Recognition of a bS18 N-acetyltransferase by a nanobody

An exposed β-strand beside a helix poses a mixed chemical problem: backbone groups need hydrogen-bond partners, nonpolar side chains need cover, and the surrounding charges must be paired or left in water. Here the site belonged to [ribosomal protein bS18]-alanine N-acetyltransferase from Gammaproteobacteria, and the binder was a 120-residue nanobody. All structures and binding outcomes described were computed, and none came from an assay.

Target: MRQTQLWRLLEGERLVGHGVVQIILDEAHLLNITVKPENQGRGLGLTLLEHLMSRAYAASARECFLEVRDSNTGAFKLYERYGFNEIGRRRDYYPAVGGREDAVVMACTLVD

Starting nanobody: QVQLVESGGGLVQPGGSLRLSCAASGFTSGIHAMSWVRQAPGEGFEWVSSIARSGRIFDGDSAKGRFTTSRDDAKNTLYLQMSNLQPEDTGVYYCATLTLYSSDGLYLSWGQGTQVTVSS

Predicted structure:
């Protein structure tokens, strides 16, 4: 069974971020987590990530996977802090200025 | 509407301690994730720590080894025990939470903040 969840983060009526997770059987795939630049630095990425993982667990996922640009050290730090570990790389996965860039593949065991 | 009220700030000498509280009310359901965020004069916001719905604690770099985050689930009150305070810890400390707004939406709520001043 497959589902995709989109979660919007609001402050008043303003959209300040969002996240997308896809669940397929016992696996979750974090497709996107975004906090608008003017709202960064306040821990909102981590808080939204925690929410997404909680919802994935409630939907019967027990592991989560993601890909992140090799150059995106902020996102990598966020994921590592939550408990994701690097499990591999995909060479030239992302388009980039002047060519392509690797993806770092990360995984985390989900718990209640 | 969720309401957050911080307290416990004040003036302390370097090396001192303070305990901040954030009383939360107006939740439509049980325990929620909560965070401490601070802002020094003339600077942007800095995340300090978070506690998940599960009780799992995440510390920012400034909190590690010196600050302890906890929550009294029965009272929906978040605490920050700060020790060995230094002048660079001076700022307004805010409490924040995410609460369910709809089947796919979350509200971010903030308190008014409490002032911490570390000065001899």
């Amino acid at each position: 069974m497959r589902q995709t969840q989109l979660w919007r983060l609001l402050e008043g009526e303003r959209l300040v971020g969002h996240g997308v997770v896809q669940i397929i059987l016992d696996e979750a795939h974090l497709l996107n987590i975004t906090v608008k630049p003017e709202n960064q630095g306040r821990g909102l990425g981590l808080t939204l990530l925690e929410h997404l993982m909680s919802r994935a667990y409630a939907a019967s996922a027990r592991e989560c996977f993601l890909e992140v640009r090799d150059s995106n050290t902020g996102a990598f730090k966020l994921y590592e802090r939550y408990g994701f570990n690097e499990i591999g790389r995909r060479r030239d996965y992302y388009p980039a200025v002047g060519g392509r860039e690797d993806a770092v593949v990360m995984a985390c065991t989900l718990v209640d | 509407q969720v309401q957050l009220v911080e307290s416990g700030g004040g003036l302390v000498q370097p090396g001192g301690s303070l305990r901040l509280s954030c009383a939360a009310s107006g939740f439509t359901s049980g325990i929620h994730a909560m965070s401490w965020v601070r802002q020094a004069p003339g600077e942007g916001f800095e995340w300090v720590s978070s506690i998940a719905r599960s009780g799992r604690i995440f510390d920012g770099d400034s909190a590690k080894g010196r600050f302890t985050t906890s929550r009294d689930d029965a009272k929906n009150t978040l605490y920050l025990q700060m020790s060995n305070l230094q002048p660079e810890d001076t700022g307004v400390y805010y409490c924040a939470t995410l609460t369910l707004y709809s089947s796919d939406g979350l509200y971010l709520s903030w308190g008014q903040g409490t002032q911490v001043t570390v000065s001899s």

Numbering is sequential along each chain rather than by an antibody scheme, and residues belong to the nanobody unless marked as the target's. At the start, CDR3 paired its backbone with target R8 and L10, CDR2 lay against target L46, E50 and Y82, and the framework covered target R42. Each candidate was made from, and compared with, the best design so far, called the working design.

1. Y101I/D104F against the working design gave the predicted advantage to the working design. F104 kept the backbone hydrogen bond to target R8 and met target W7, but gave up the salt bridge to that arginine. I101 only grazed target L10, where tyrosine had rested, and L106 lost target W7. The new aromatic contact apparently did not repay these losses.

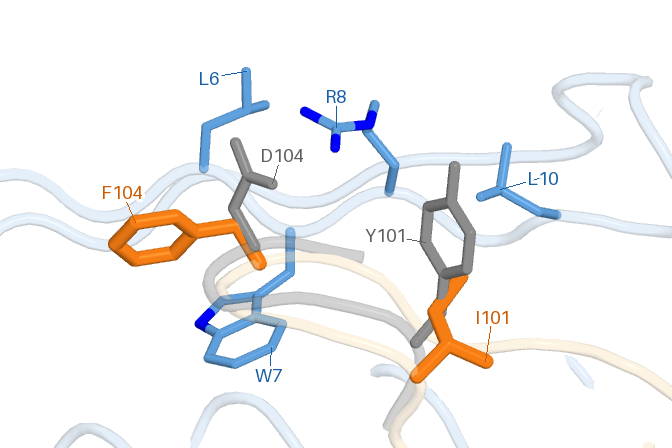
Y101I/D104F beside target W7, R8 and L10, with old side chains gray, new ones orange and target residues blue. Each close-up shows one of several predicted models, with close polar atoms joined by dashes; the text goes by what most predictions agree on, which may be fewer bonds.

2. Modelling placed G105I/L106Y far below the working design. I105 added contact with target R8 and L10, while Y106 retained its backbone bonds and target W7 and H51 but lost target L9. A polar-tipped ring may have fitted this largely nonpolar spot poorly, although neither mutation was tested alone.

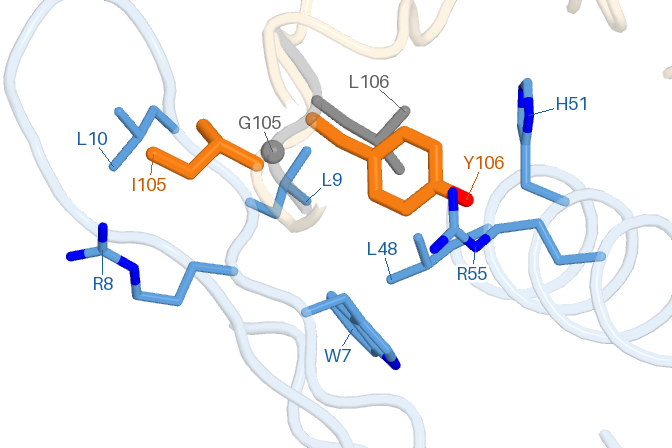
G105I/L106Y beside target W7, R8, L9, L10 and H51.

3. When evaluated, A52Y/Y107E helped predicted binding and was carried forward. Alanine had rested on target E50; Y52 kept that contact, lay against target T47 and hydrogen-bonded to both its side chain and its backbone. Tyrosine plausibly suited this polar helix face by supplying both reach and a hydroxyl. Position 107 exchanged contact with target L10 for a hydrogen bond to the backbone of target G12.

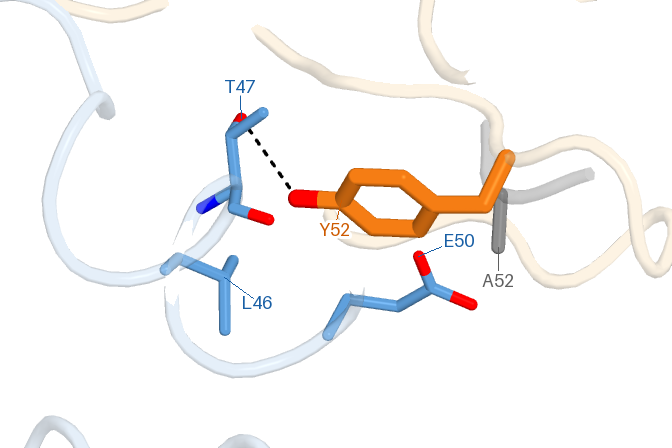
A52Y beside target L46, T47 and E50.

4. S103R/L106Y greatly weakened predicted affinity. Arginine, like serine, only brushed target W7. Y106 kept leucine's contacts and even added a hydrogen bond to target H51, so the contacts did not explain the loss. Its presence in both this candidate and candidate 2 nevertheless cast suspicion on the tyrosine.

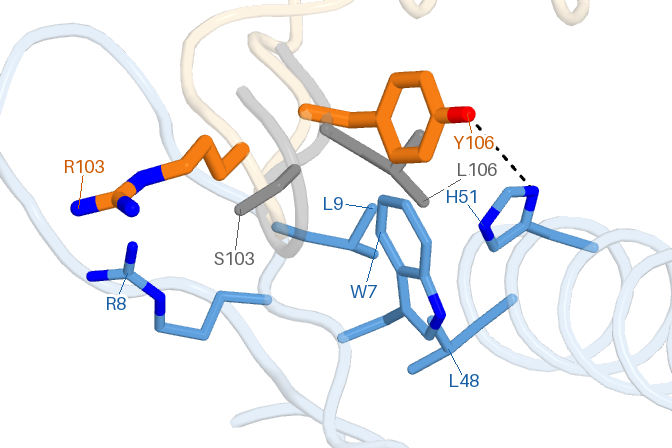
S103R/L106Y beside target W7, R8 and H51.

5. Between L106I and the working design, prediction favored the latter. Isoleucine preserved the backbone bonds to target R8 and L10, stayed against target W7 and H51, and added target L9. Because the two residues are isomers, shape was the likely cause, perhaps through branching close to the paired backbone.

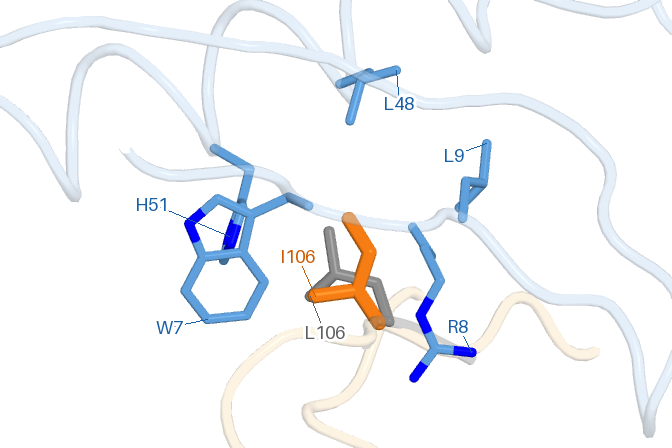
L106I beside target W7, L9, L48 and H51.

6. The calculation ranked D59V/G105S above the working design, which it replaced. Serine settled against target R8 and L10, where glycine had offered little. Position 59 remained marginal to target R81, but K64 no longer sat near that like charge. Either added strand contact or reduced repulsion could have contributed.

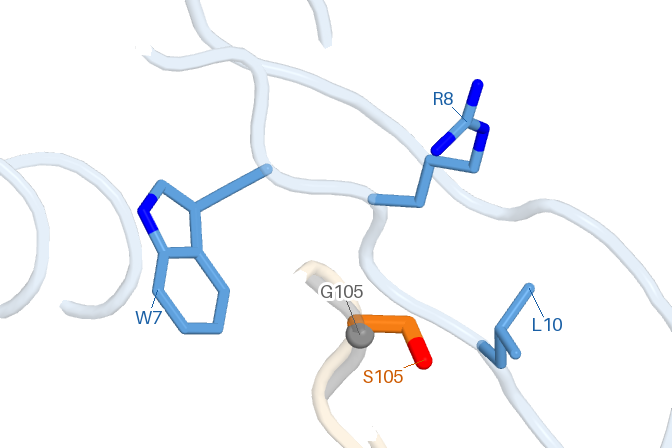
G105S beside target W7, R8 and L10.

7. E107S neither helped nor hurt predicted binding and was not retained. Glutamate by then only skimmed target L10 and G12, and serine skimmed just the leucine. This suggested that candidate 3 had owed little to the glutamate's charge.

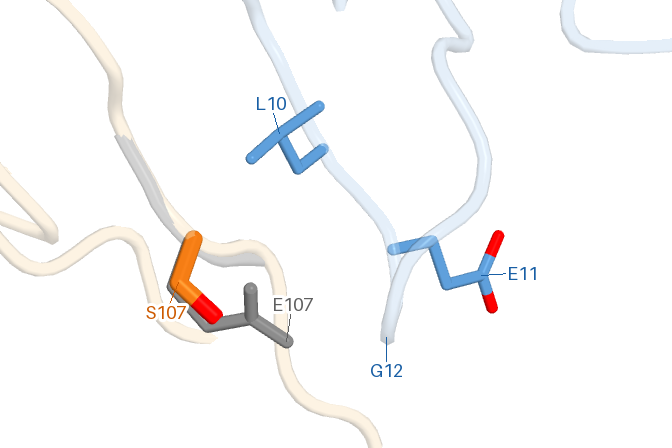
E107S beside target L10, E11 and G12.

8. A33P/S54L left predicted affinity about as it was and was set aside. Position 33 stayed peripheral. L54 reached target D112, and R53 formed a salt bridge with the same residue. That aspartate ended the target chain, where mobility may have made new contacts worth little.

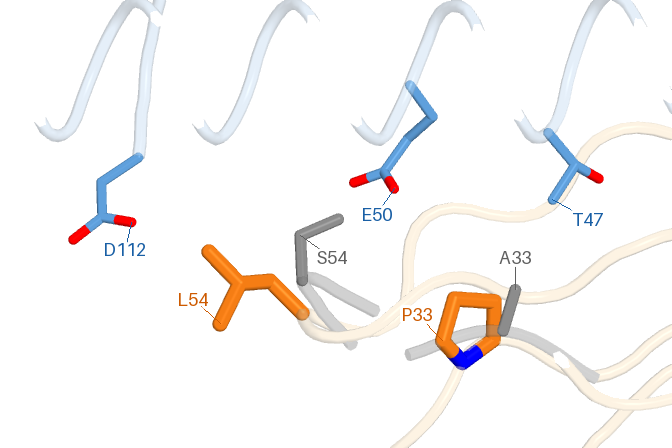
A33P/S54L beside target T47, E50 and D112.

9. L108K against the working design left a large predicted advantage with the working design. Lysine kept both the backbone bond to target L10 and the contact with target L44. The probable cost lay in holding a charge against a nonpolar surface, in the neighborhood of the positive target R42.

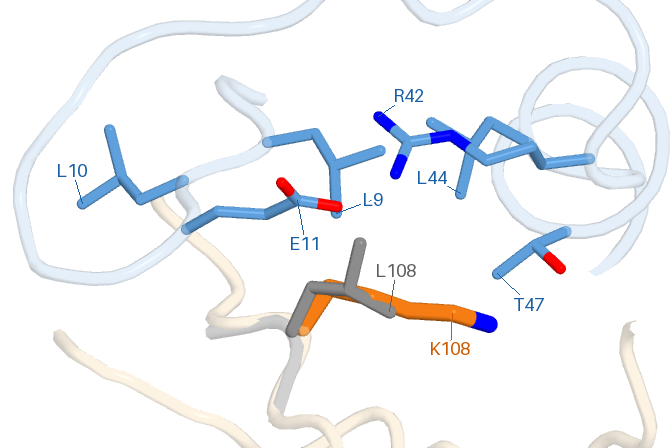
L108K beside target L10, E11, R42 and L44.

10. Modelling placed S54G level with the working design, which was kept. Serine had scarcely reached target E50, and glycine made no stable contact. Together with candidate 8, this suggested that the serine contributed little.

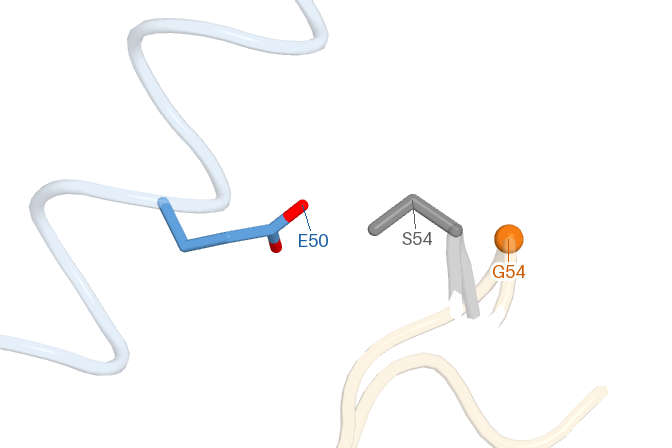
S54G beside target E50.

11. On evaluation, R56D/L98Q severely hurt predicted binding. R56 had hydrogen-bonded to the backbone of target Y82, and L98 had leaned on target T47. The variant could not be placed reliably, so its contacts were unknown. Replacing a hydrogen-bond donor with an acid, or a hydrocarbon with an amide, could each have been responsible.

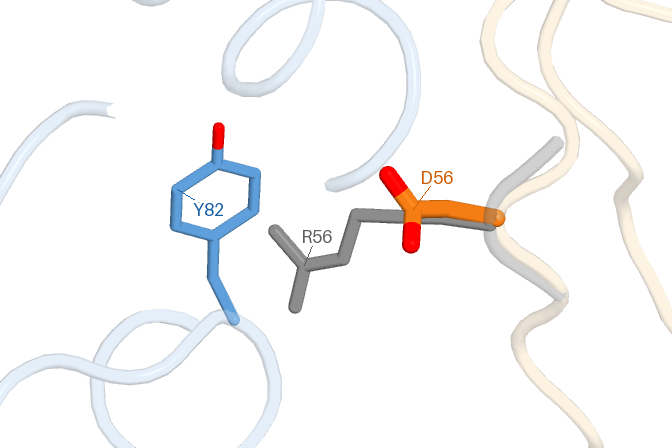
R56D beside target Y82, with the variant laid onto the earlier design's pose.

12. Y52K/S54H sharply weakened predicted affinity. No trustworthy binding geometry emerged. Since position 54 had tolerated other residues, the likelier cause was removal of the tyrosine that had covered target T47 and E50 and hydrogen-bonded to the former. The prospect of pairing lysine with target E50 was apparently no substitute.

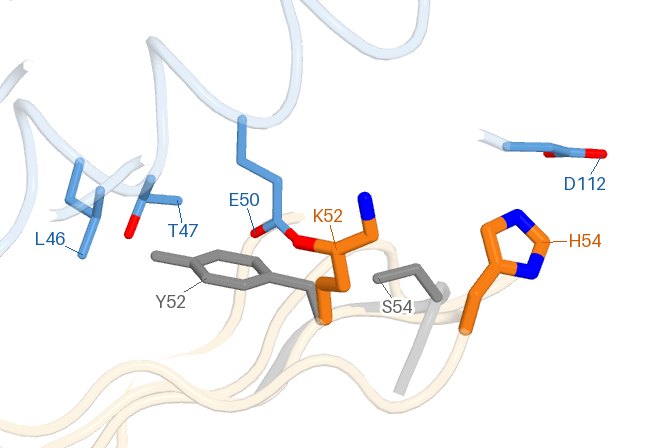
Y52K/S54H beside target L46, T47, E50 and D112.

13. In the comparison with S50T, the working design held the predicted advantage. Both residues made only glancing contact with target T47, so the contacts left the cost of the extra methyl group unexplained.

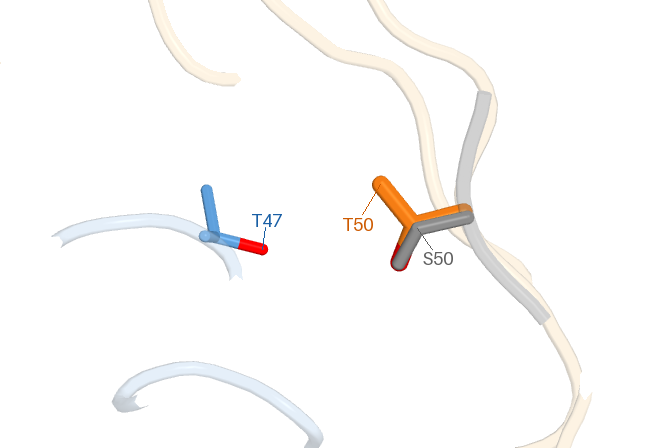
S50T beside target T47.

14. The calculation put S35P/S105G below the working design. Restoring glycine surrendered serine's contacts with target R8 and L10, consistent with a role for S105 in candidate 6. Position 35 remained barely within reach of target T47, but proline could also have disturbed the nanobody's own backbone.

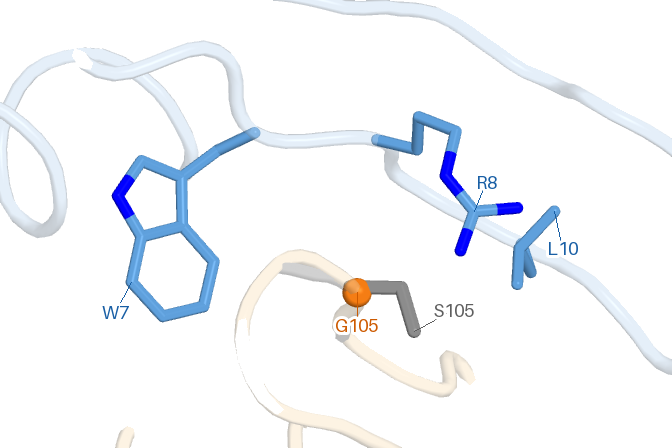
S105G beside target W7, R8 and L10.

15. Y101S/L108H proved about neutral for predicted binding and was not adopted. Histidine kept leucine's interactions with target L10 and L44 and added a hydrogen bond to target E11. Meanwhile, S101 largely released target L10, and S105 lost its hold on the strand. Gains and losses may have cancelled; unlike lysine, histidine could also readily remain uncharged.

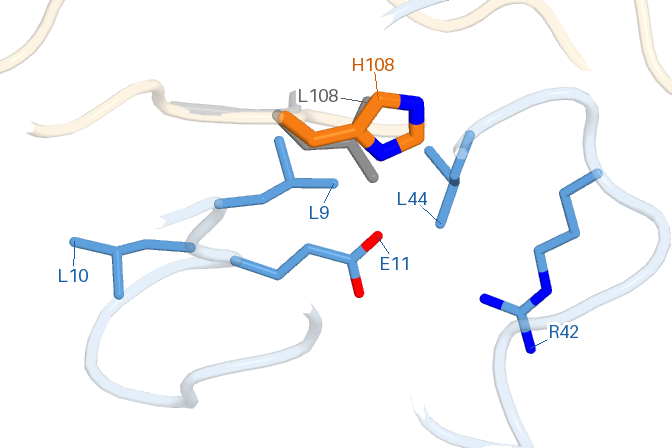
L108H beside target L10, E11 and L44.

16. F58Y/S105T left expected affinity essentially unchanged, and the working design stood. Y58 covered target L46, R81 and Y82 as phenylalanine had, while T105 matched serine against target R8 and L10. Both positions seemed to have room for a small addition.

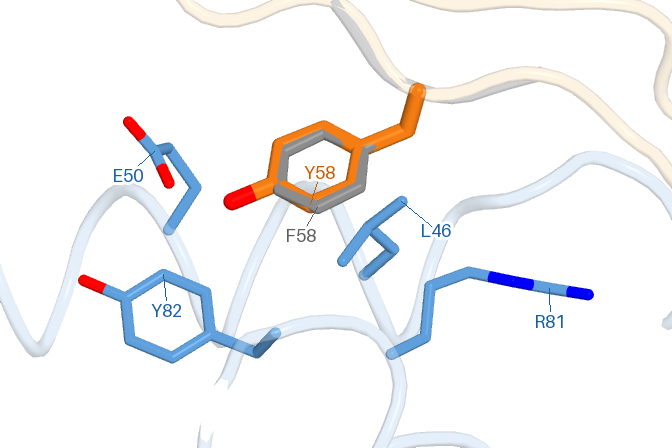
F58Y beside target L46, R81 and Y82.

17. S50N/L108V against the working design was a predicted tie and was not kept. N50 gained a hydrogen bond to target T47, but Y52 switched its own from that residue to the backbone of target L46. Valine preserved the interactions with target L10 and L44 and added target L9, again suggesting latitude for uncharged residues at 108.

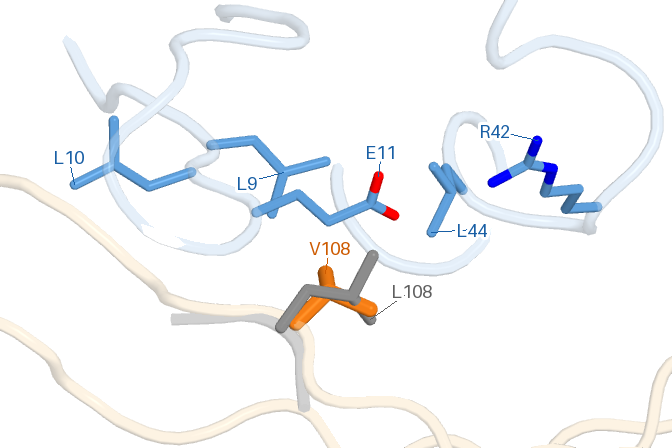
L108V beside target L9, L10 and L44.

18. Modelling placed L98V above the working design, and it was adopted. Valine kept target T47 and also engaged target L9. Y52 gained target L46, L106 gained target L9, and L108 gained target V16, although W110 lost its hydrogen bond to target E11. The shorter side chain may have let the surfaces seat more closely.

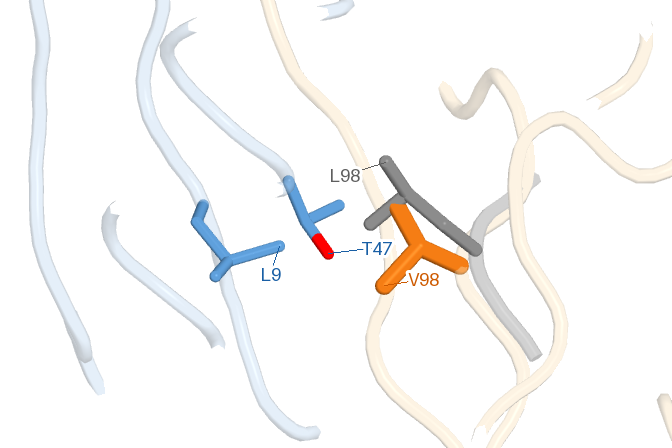
L98V beside target L9 and T47.

19. When assessed, Y101W/L106F hurt predicted binding. W101 hardly reached target L10, where tyrosine had rested, and F106 lost target L9. L108 also lost target V16, while R56 left target Y82 for target E50 and V111. The larger side chains may have shifted the interface, though their effects were not separated.

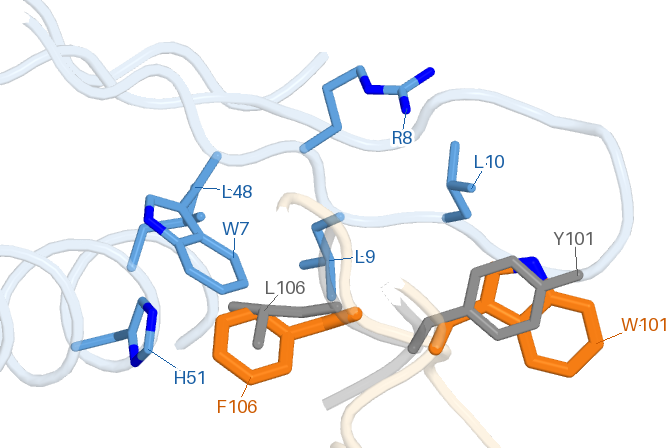
Y101W/L106F beside target W7, L9, L10 and H51.

The best design was candidate 18, which carried A52Y/D59V/L98V/G105S/Y107E. It was predicted to bind far better than the starting nanobody, through a confidently modelled interface.

Final nanobody: QVQLVESGGGLVQPGGSLRLSCAASGFTSGIHAMSWVRQAPGEGFEWVSSIYRSGRIFVGDSAKGRFTTSRDDAKNTLYLQMSNLQPEDTGVYYCATVTLYSSDSLELSWGQGTQVTVSS

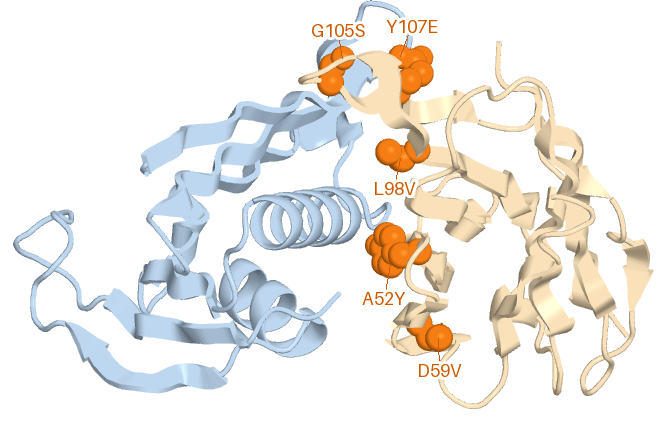
The final complex, with the target pale blue, the nanobody pale orange and the side chains of A52Y/D59V/L98V/G105S/Y107E as orange spheres.

The predictions favored a binder that held the target's strand and helix together. Along the strand, positions 104, 106 and 108 paired their backbones with target R8 and L10, and D104 added a salt bridge. Leucine fared best at 106, serine or threonine suited 105, and 108 accepted the uncharged residues tried. Valine at 98 bridged target L9 and T47, while tyrosine at 52 covered and hydrogen-bonded to the helix. An aromatic ring at 58 and R56 met target Y82, and the framework contacts around target R42 persisted without being tested.

The predictions disfavored lysine at 108, isoleucine at 106 and threonine at 50. They also went against every pair of mutations that put a ring at 106, and against the pairs that removed Y52, R56 or D104. Added contacts alone were a poor guide, as side-chain shape and the placement of charge appeared to matter more.